# Shaping a nanobody against an acylphosphatase

The target is acylphosphatase from Methanomethylovorans: MVPEYPFMDDGRVLIEVRVCGRVQGVFFRQFTKNTAQELGIVGYARNLSDGCVQVLAEGPKQFVDAFVQRLRVGPPLSRVDSLDVEWKQPSGEFTSFVIRR

The starting nanobody is: EVQLVESGGGLVQPGGSLTLSCAASGFTVSRNIMAWYRQAPGKKRELVAGILRSGITVYMDSVKGRFTISRDNAKNSVYLQMNSLRAEDTAVYYCATIRLRTSRGYVEIVAELWGQGTLVTVSS

The two are predicted to dock like this:
Amino acid sequence: MVPEYPFMDDGRVLIEVRVCGRVQGVFFRQFTKNTAQELGIVGYARNLSDGCVQVLAEGPKQFVDAFVQRLRVGPPLSRVDSLDVEWKQPSGEFTSFVIRR
Amino acid sequence: EVQLVESGGGLVQPGGSLTLSCAASGFTVSRNIMAWYRQAPGKKRELVAGILRSGITVYMDSVKGRFTISRDNAKNSVYLQMNSLRAEDTAVYYCATIRLRTSRGYVEIVAELWGQGTLVTVSS
Repeated sequence: MVPEYPFMDDGRVLIEVRVCGRVQGVFFRQFTKNTAQELGIVGYARNLSDGCVQVLAEGPKQFVDAFVQRLRVGPPLSRVDSLDVEWKQPSGEFTSFVIRR
Repeated sequence: EVQLVESGGGLVQPGGSLTLSCAASGFTVSRNIMAWYRQAPGKKRELVAGILRSGITVYMDSVKGRFTISRDNAKNSVYLQMNSLRAEDTAVYYCATIRLRTSRGYVEIVAELWGQGTLVTVSS
């Protein structure tokens, strides 16, 4: 049985998220990966030299929306001071969600 | 036997509220991604809300803030609380299990088990 719902008129989206605050050294990238795996999101998370975390995320819009809301909370030891989202053309180049250095 | 049985549909005035229930048998709701879909006459069936194993919820844009999906693991049931109902919410509502399938670098939603549906009519 395959659902008729290929999309809620909100097919795949790709976003780039810049997360700043106390987000390095607090398991933020691992939290992001775990969340992405549960929501079926592919892409990556990596630490930036300025202390922020860059996240690329691709998946169905409703699941990407939920993913972003989870990043706003973050893991217990984090503090998310800002979270900026840039929408991009879906690429189809990711097959899983990974942590990059 | 594995099945989903929806109940709670009916006729309600605009602005009203309604709670849909979905009782599952033959499997455990908390070990699955559970969802509500709806289908209006002449329209494609669309995902309304979903609840993942962890409890994370997803919603279609038009129902955010008005609808709430929840589950009761002890009763092996899933609920859809619908508030501030509008005429465009009129549809047959279906409970379903879904799975997320990765295909060629993207994820698609695959529904695997469906209930029979319950009709919600929002009319003056």

The site is a nonpolar patch of target Leu39, Gly40, Pro60 and Phe63, bordered by Arg12, Glu38, Arg70 and an N-terminal loop. The nanobody covers it with two loops, CDR2 and CDR3, while its framework residues Asp61 and Lys64 form salt bridges with target Lys61 and Asp65. Numbering is sequential along each chain and follows no antibody scheme.

All structures and changes in binding described here are computed predictions, untested by experiment. Each trial modifies the best nanobody so far, called the working design, and is compared with it.

## The CDR2 and CDR3 contacts

Trial 1 changes Leu52 to Asp, Tyr106 to Lys and Glu112 to Met, and is strongly disfavored by the calculation. No reliable complex emerges, so only the old contacts offer clues. Plausibly, Asp52 would lose leucine's packing against target Glu38 and Leu39 and repel the glutamate, while Lys106 would repel target Arg12.

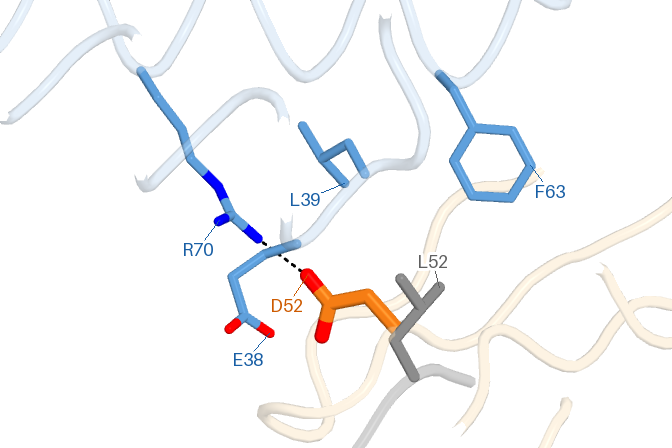
Leu52 to Asp near target Glu38 and Leu39, with the old side chain gray, the new one orange and target residues blue. In every panel, a dashed line is a polar contact in that particular model; a bond that most other predictions lack is treated as absent in the text.

In trial 2, Ser54 to Lys, Val107 to Asn and Glu112 to Tyr are together disfavored. Lys54 touches target Glu38 without serine's hydrogen bonds. Asn107 hydrogen-bonds to the backbone of target Gly40 but leaves Pro60, and Tyr112 reaches target Glu4. The gains apparently fail to repay the losses.

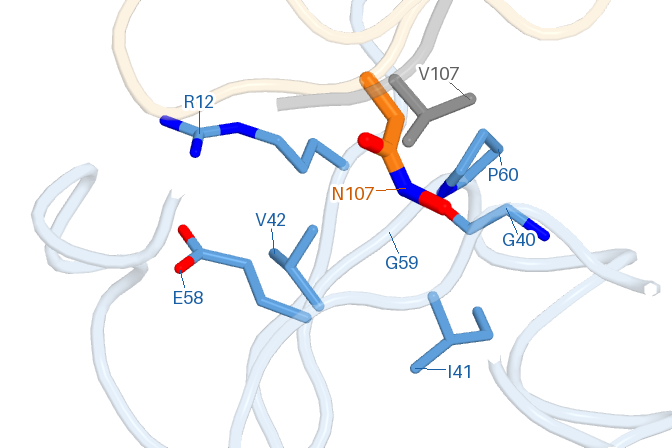
Val107 to Asn beside target Gly40 and Pro60.

Trial 3 combines Arg53 to Lys, Leu100 to Thr and Tyr106 to Arg, which the calculation disfavors. The short, polar Thr100 gives up leucine's close fit with target Leu39 and Phe63, and Arg106 only grazes target Arg12 and Phe7. Either loss could contribute.

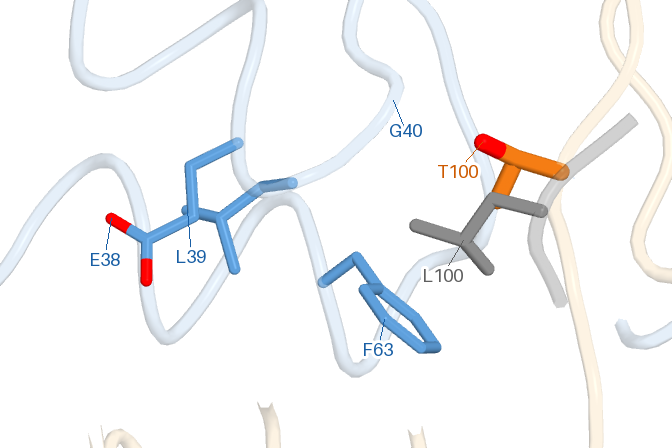
Leu100 to Thr near target Leu39, Gly40 and Phe63.

## The patch around target Leu39 and Phe63

Trial 4 makes one substitution, Val107 to Leu, and is favored by the calculation. Valine rests on target Gly40 and Pro60, whereas the longer leucine spans Pro60 and Phe63. The pose shifts, and binder Ile56 gains target Leu39. Better coverage of the nonpolar patch is the likely benefit. Leu107 enters the working design.

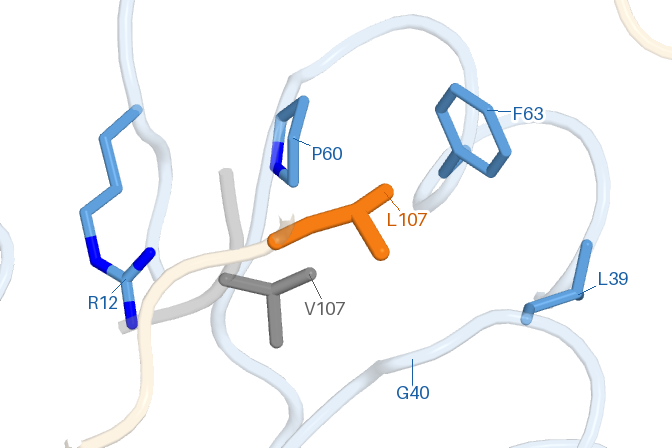
Val107 to Leu with target Gly40, Pro60 and Phe63.

Leu52 to Met, Arg53 to Lys and Leu113 to Val make up trial 5, which is favored, and all three are kept. The contacts do not explain why. Met52 lies against target Glu38 and Leu39 just as leucine does, binder position 53 still only brushes that glutamate, and position 113 has no lasting partner.

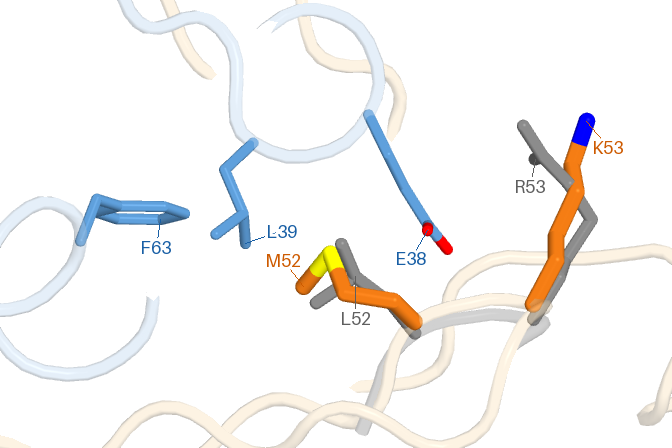
Leu52 to Met and Arg53 to Lys near target Glu38, Leu39 and Phe63.

Trial 6 introduces Ile56 to Gln, Thr57 to Leu and Ile109 to Gln. The calculation strongly disfavors it. Gln109 hydrogen-bonds to the backbone of target Leu39 and Gly40, but the pose shifts: Gln56 lacks isoleucine's contact with target Leu39, and binder Leu100 leaves target Leu39 and Phe63. Polar amides seem a poor exchange for hydrophobic packing here.

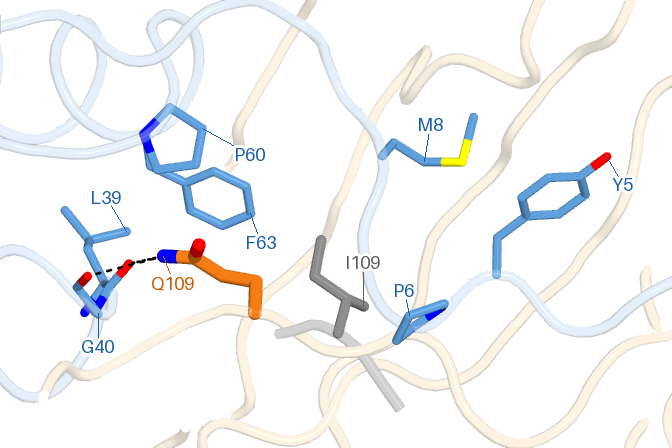
Ile109 to Gln among target Leu39, Gly40, Pro60 and Phe63.

Trial 7, with Tyr106 to Gly, Leu107 to Met and Ile109 to Pro, is disfavored. Glycine removes the ring lying against target Arg12. Met107 makes a backbone hydrogen bond to that arginine but trades target Pro60 and Phe63 for Gly40. Although Pro109 covers the vacated pair, the shifted pose costs binder Ile56 and Leu100 some packing, which may outweigh this repair.

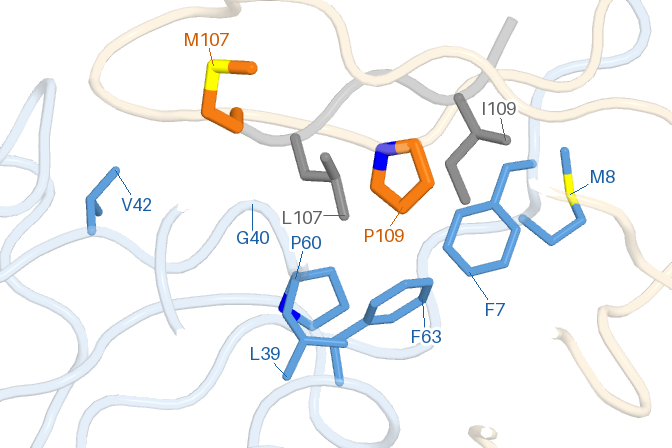
Leu107 to Met and Ile109 to Pro near target Phe7, Gly40, Pro60 and Phe63.

## The rim of the site

Trial 8 tests Thr102 to Pro alone, and the calculation disfavors it. Threonine skims target Gly40, Val42 and Thr95, while proline settles onto Gly40. That closer contact does not explain the result; proline's restriction of the loop backbone might.

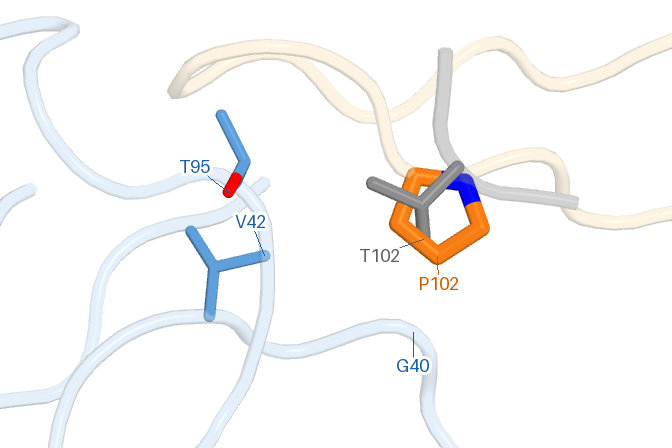
Thr102 to Pro with target Gly40, Val42 and Thr95.

In trial 9, Ser54 to His is strongly disfavored. The backbone hydrogen bond to target Glu38 survives, but the bond from serine's hydroxyl gives way to simple packing. A bulky ring may compensate poorly for that small, well-placed donor.

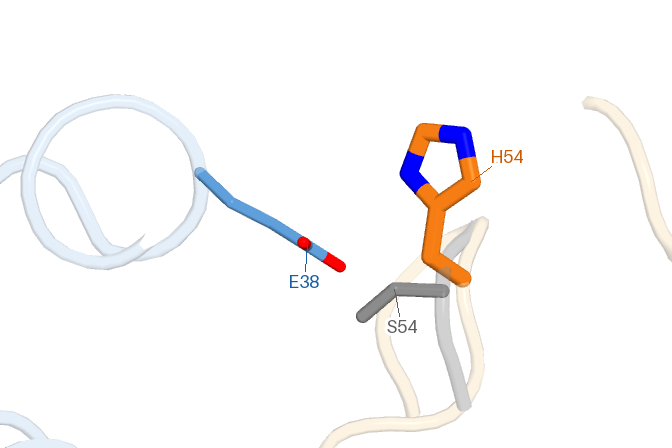
Ser54 to His beside target Glu38.

Trial 10 changes Gly105 to Trp, Tyr106 to Trp and Leu107 to Val, a set the calculation strongly disfavors. Trp106 contacts target Met8 and Arg12, but Trp105 loses glycine's backbone hydrogen bond to that arginine, and Val107 falls short of target Phe63. The pose shifts, perhaps to accommodate the neighboring indole rings.

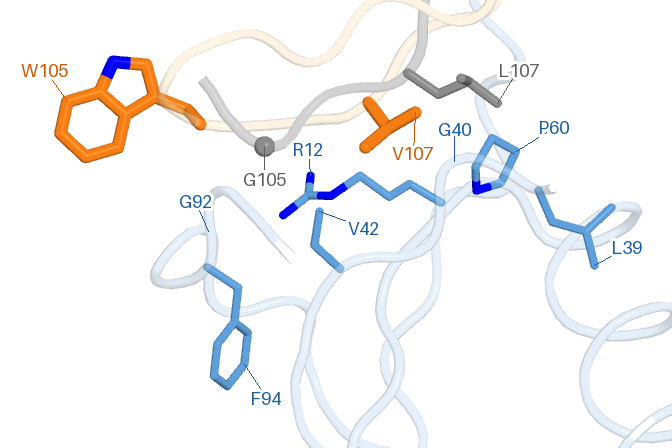
Leu107 to Val and Gly105 to Trp near target Arg12, Gly40, Pro60 and Gly92.

Trial 11 joins Ser54 to Lys, Tyr59 to Thr and Thr102 to Pro. It is favored and becomes the working design. Lys54 rests against target Glu38 without serine's hydrogen bonds, and Pro102 fits against target Gly40 and Val42. Binder Met60 and Asp61 gain target Gln62, and binder Leu107 adds target Gly40. Since Pro102 alone is disfavored, the gain presumably depends on its companions.

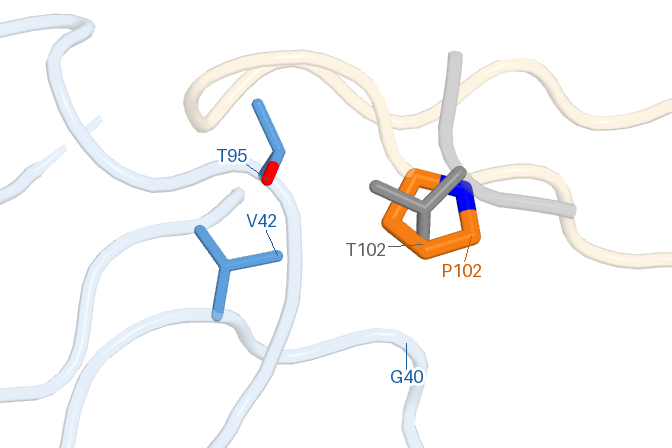
Thr102 to Pro near target Gly40, Val42 and Thr95.

Trial 12 makes the single reversal Thr59 to Tyr and is disfavored, which isolates a benefit of threonine in this background. Either residue hardly touches target Gln62, so the effect looks indirect. With tyrosine, binder Met60 and Asp61 lose target Gln62 and binder Glu108 loses target Pro6, despite added CDR2 contact with target Glu38. The smaller side chain may let the framework settle closer.

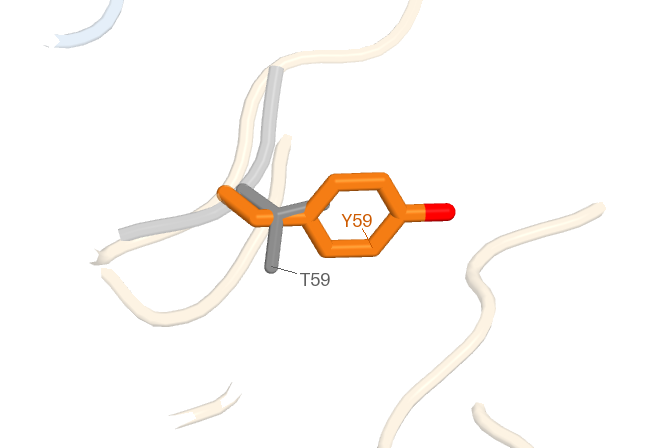
Thr59 to Tyr, with no target residue near enough to draw.

## The faces toward target Arg12 and the Gln62 helix

Trial 13 brings Met52 to Leu, Tyr106 to Gly and Glu112 to Leu, and is strongly disfavored by the calculation. Leu52 keeps methionine's partners, and Leu112 makes only glancing contact. The likeliest cost is at binder position 106, where tyrosine now both hydrogen-bonds to and lies against target Arg12, and glycine does neither.

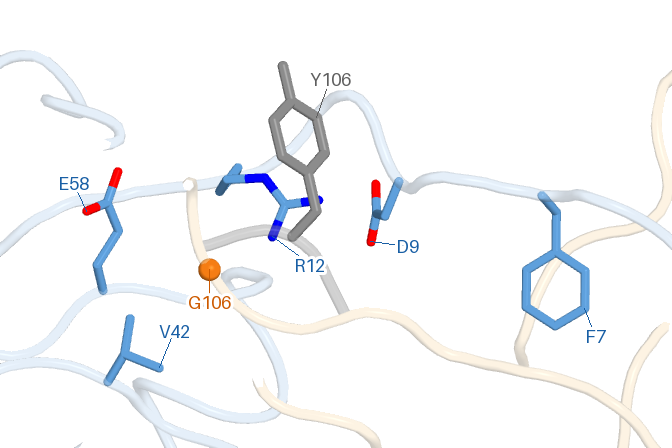
Tyr106 to Gly near target Arg12, Val42 and Glu58.

For trial 14, Val58 to Tyr, Thr59 to Asn and Ile109 to Trp are strongly disfavored, and the nanobody cannot be placed with confidence. Binder Val58 and Ile109 both adjoin target Phe63, and Ile109 shares a backbone hydrogen bond with target Pro6. Large rings may overcrowd this region, though there are no new contacts to confirm it.

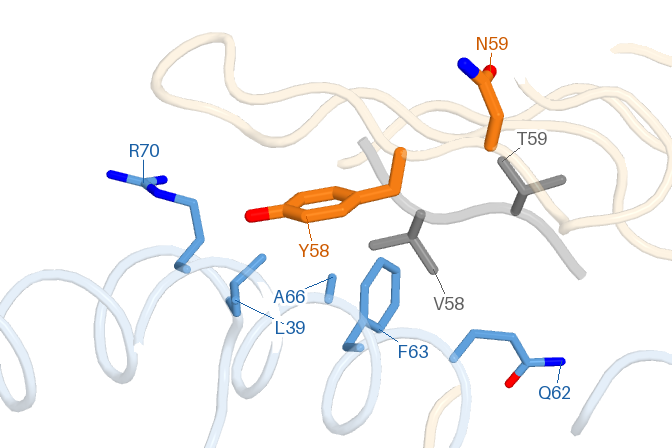
Val58 to Tyr and Thr59 to Asn near target Gln62, Phe63 and Ala66.

Trial 15 changes Ile56 to Glu, Val58 to Tyr and Glu108 to Tyr; the calculation strongly disfavors the result. Glu56 forms a salt bridge with target Arg70 but abandons Leu39, and Tyr58 adds target Phe7. As the pose shifts, the salt bridge from binder Asp61 to target Lys61 breaks and binder Lys54 leaves target Glu38. The new charge pair apparently cannot offset the wider disruption.

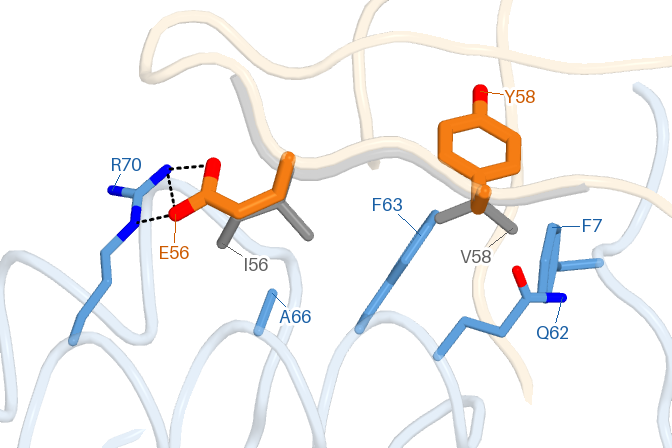
Val58 to Tyr and Ile56 to Glu near target Phe7, Phe63 and Arg70, with the old binder laid onto the new pose.

## CDR3 along the target's N-terminal loop

In trial 16, Arg99 to Lys, Tyr106 to Arg and Leu107 to Val are strongly disfavored. Arg106 replaces tyrosine's hydrogen bond to target Arg12 with a close, probably repulsive, positive charge. Val107 retains target Gly40 but loses Pro60 and Phe63. Binder position 99 makes no steady contact either way.

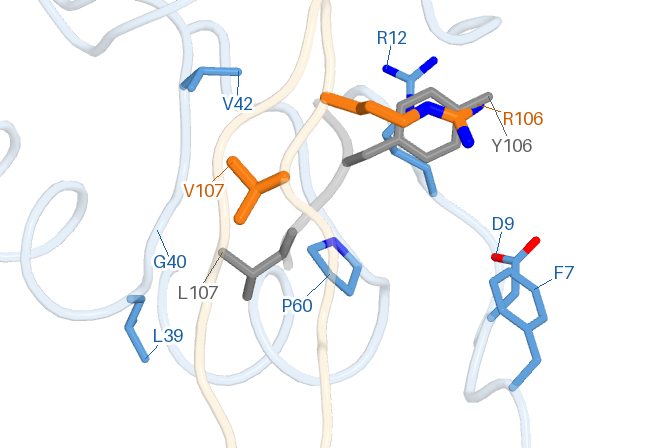
Leu107 to Val and Tyr106 to Arg beside target Arg12, Gly40 and Pro60.

Arg104 to Asn, Leu107 to Val and Glu108 to Val form trial 17, which the calculation strongly disfavors. Backbone hydrogen bonds appear from Asn104 to target Arg12 and from Val107 to target Phe7. However, Val107 loses target Gly40 and Phe63, and Val108 loses target Pro6, suggesting that this packing is worth more than the new bonds.

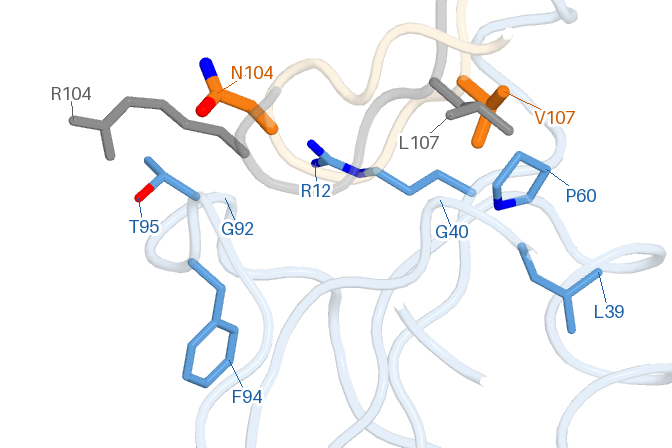
Leu107 to Val and Arg104 to Asn near target Arg12, Gly40 and Pro60.

Trial 18 combines Leu107 to Val, Glu108 to Asp and Val110 to Ile, and is strongly disfavored. Each substitution preserves chemical character yet loses a contact: Val107 with target Phe63, Asp108 with target Pro6, and Ile110 with target Glu4. Side-chain length appears to matter along this stretch, though the separate effects are unknown.

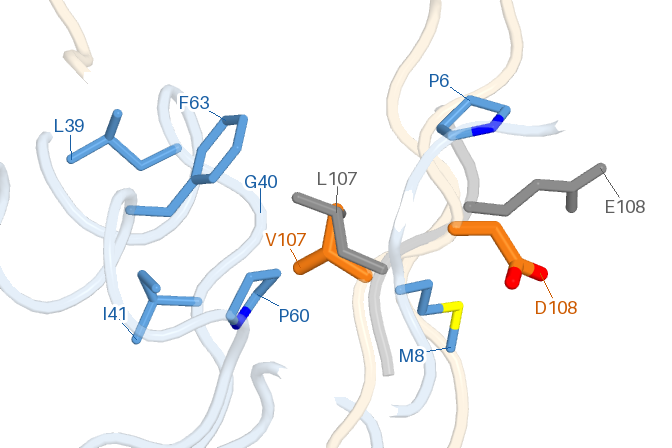
Leu107 to Val and Glu108 to Asp near target Pro6, Met8, Pro60 and Phe63.

## The whole interface

The best design is that of trial 11, which the calculation strongly favors over the start. It carries Leu52 to Met, Arg53 to Lys, Ser54 to Lys, Tyr59 to Thr, Thr102 to Pro, Val107 to Leu and Leu113 to Val.

Its sequence is: EVQLVESGGGLVQPGGSLTLSCAASGFTVSRNIMAWYRQAPGKKRELVAGIMKKGITVTMDSVKGRFTISRDNAKNSVYLQMNSLRAEDTAVYYCATIRLRPSRGYLEIVAEVWGQGTLVTVSS

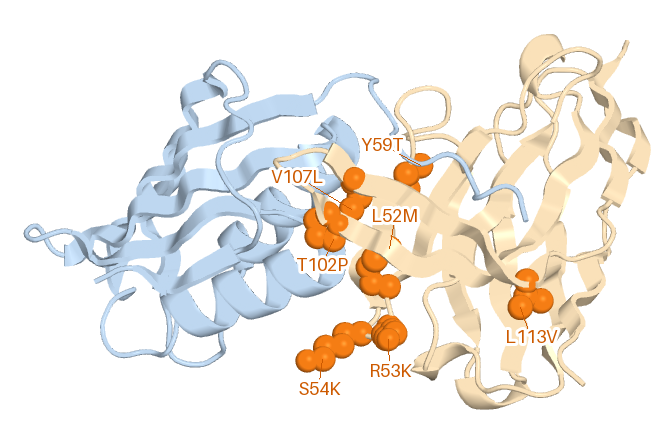
The final complex, with the target pale blue, the binder pale orange and side chains that differ from the start as orange spheres.

The predictions favor a binder that covers target Leu39, Gly40, Pro60 and Phe63 with medium-sized nonpolar side chains at binder positions 52, 56, 58, 100, 107 and 109. The clearest evidence, from single substitutions, supports Leu107, long enough to reach target Phe63, and Thr59, which seems to help its neighbors meet target Gln62. At the rim, the favored designs keep Tyr106 against target Arg12 and retain the framework salt bridges, and the best lays residues 108 to 110 along the target's N-terminal loop. Facing target Glu38, serine is preferred to histidine at binder position 54, while Lys54 and Pro102 are favored only together with Thr59.

The predictions generally weigh against polar groups on the nonpolar patch, large rings at binder positions 58, 105 and 109, and glycine or a positive charge at 106, although these warnings come from combined substitutions. They also discourage adding a hydrogen bond or salt bridge at the expense of existing packing.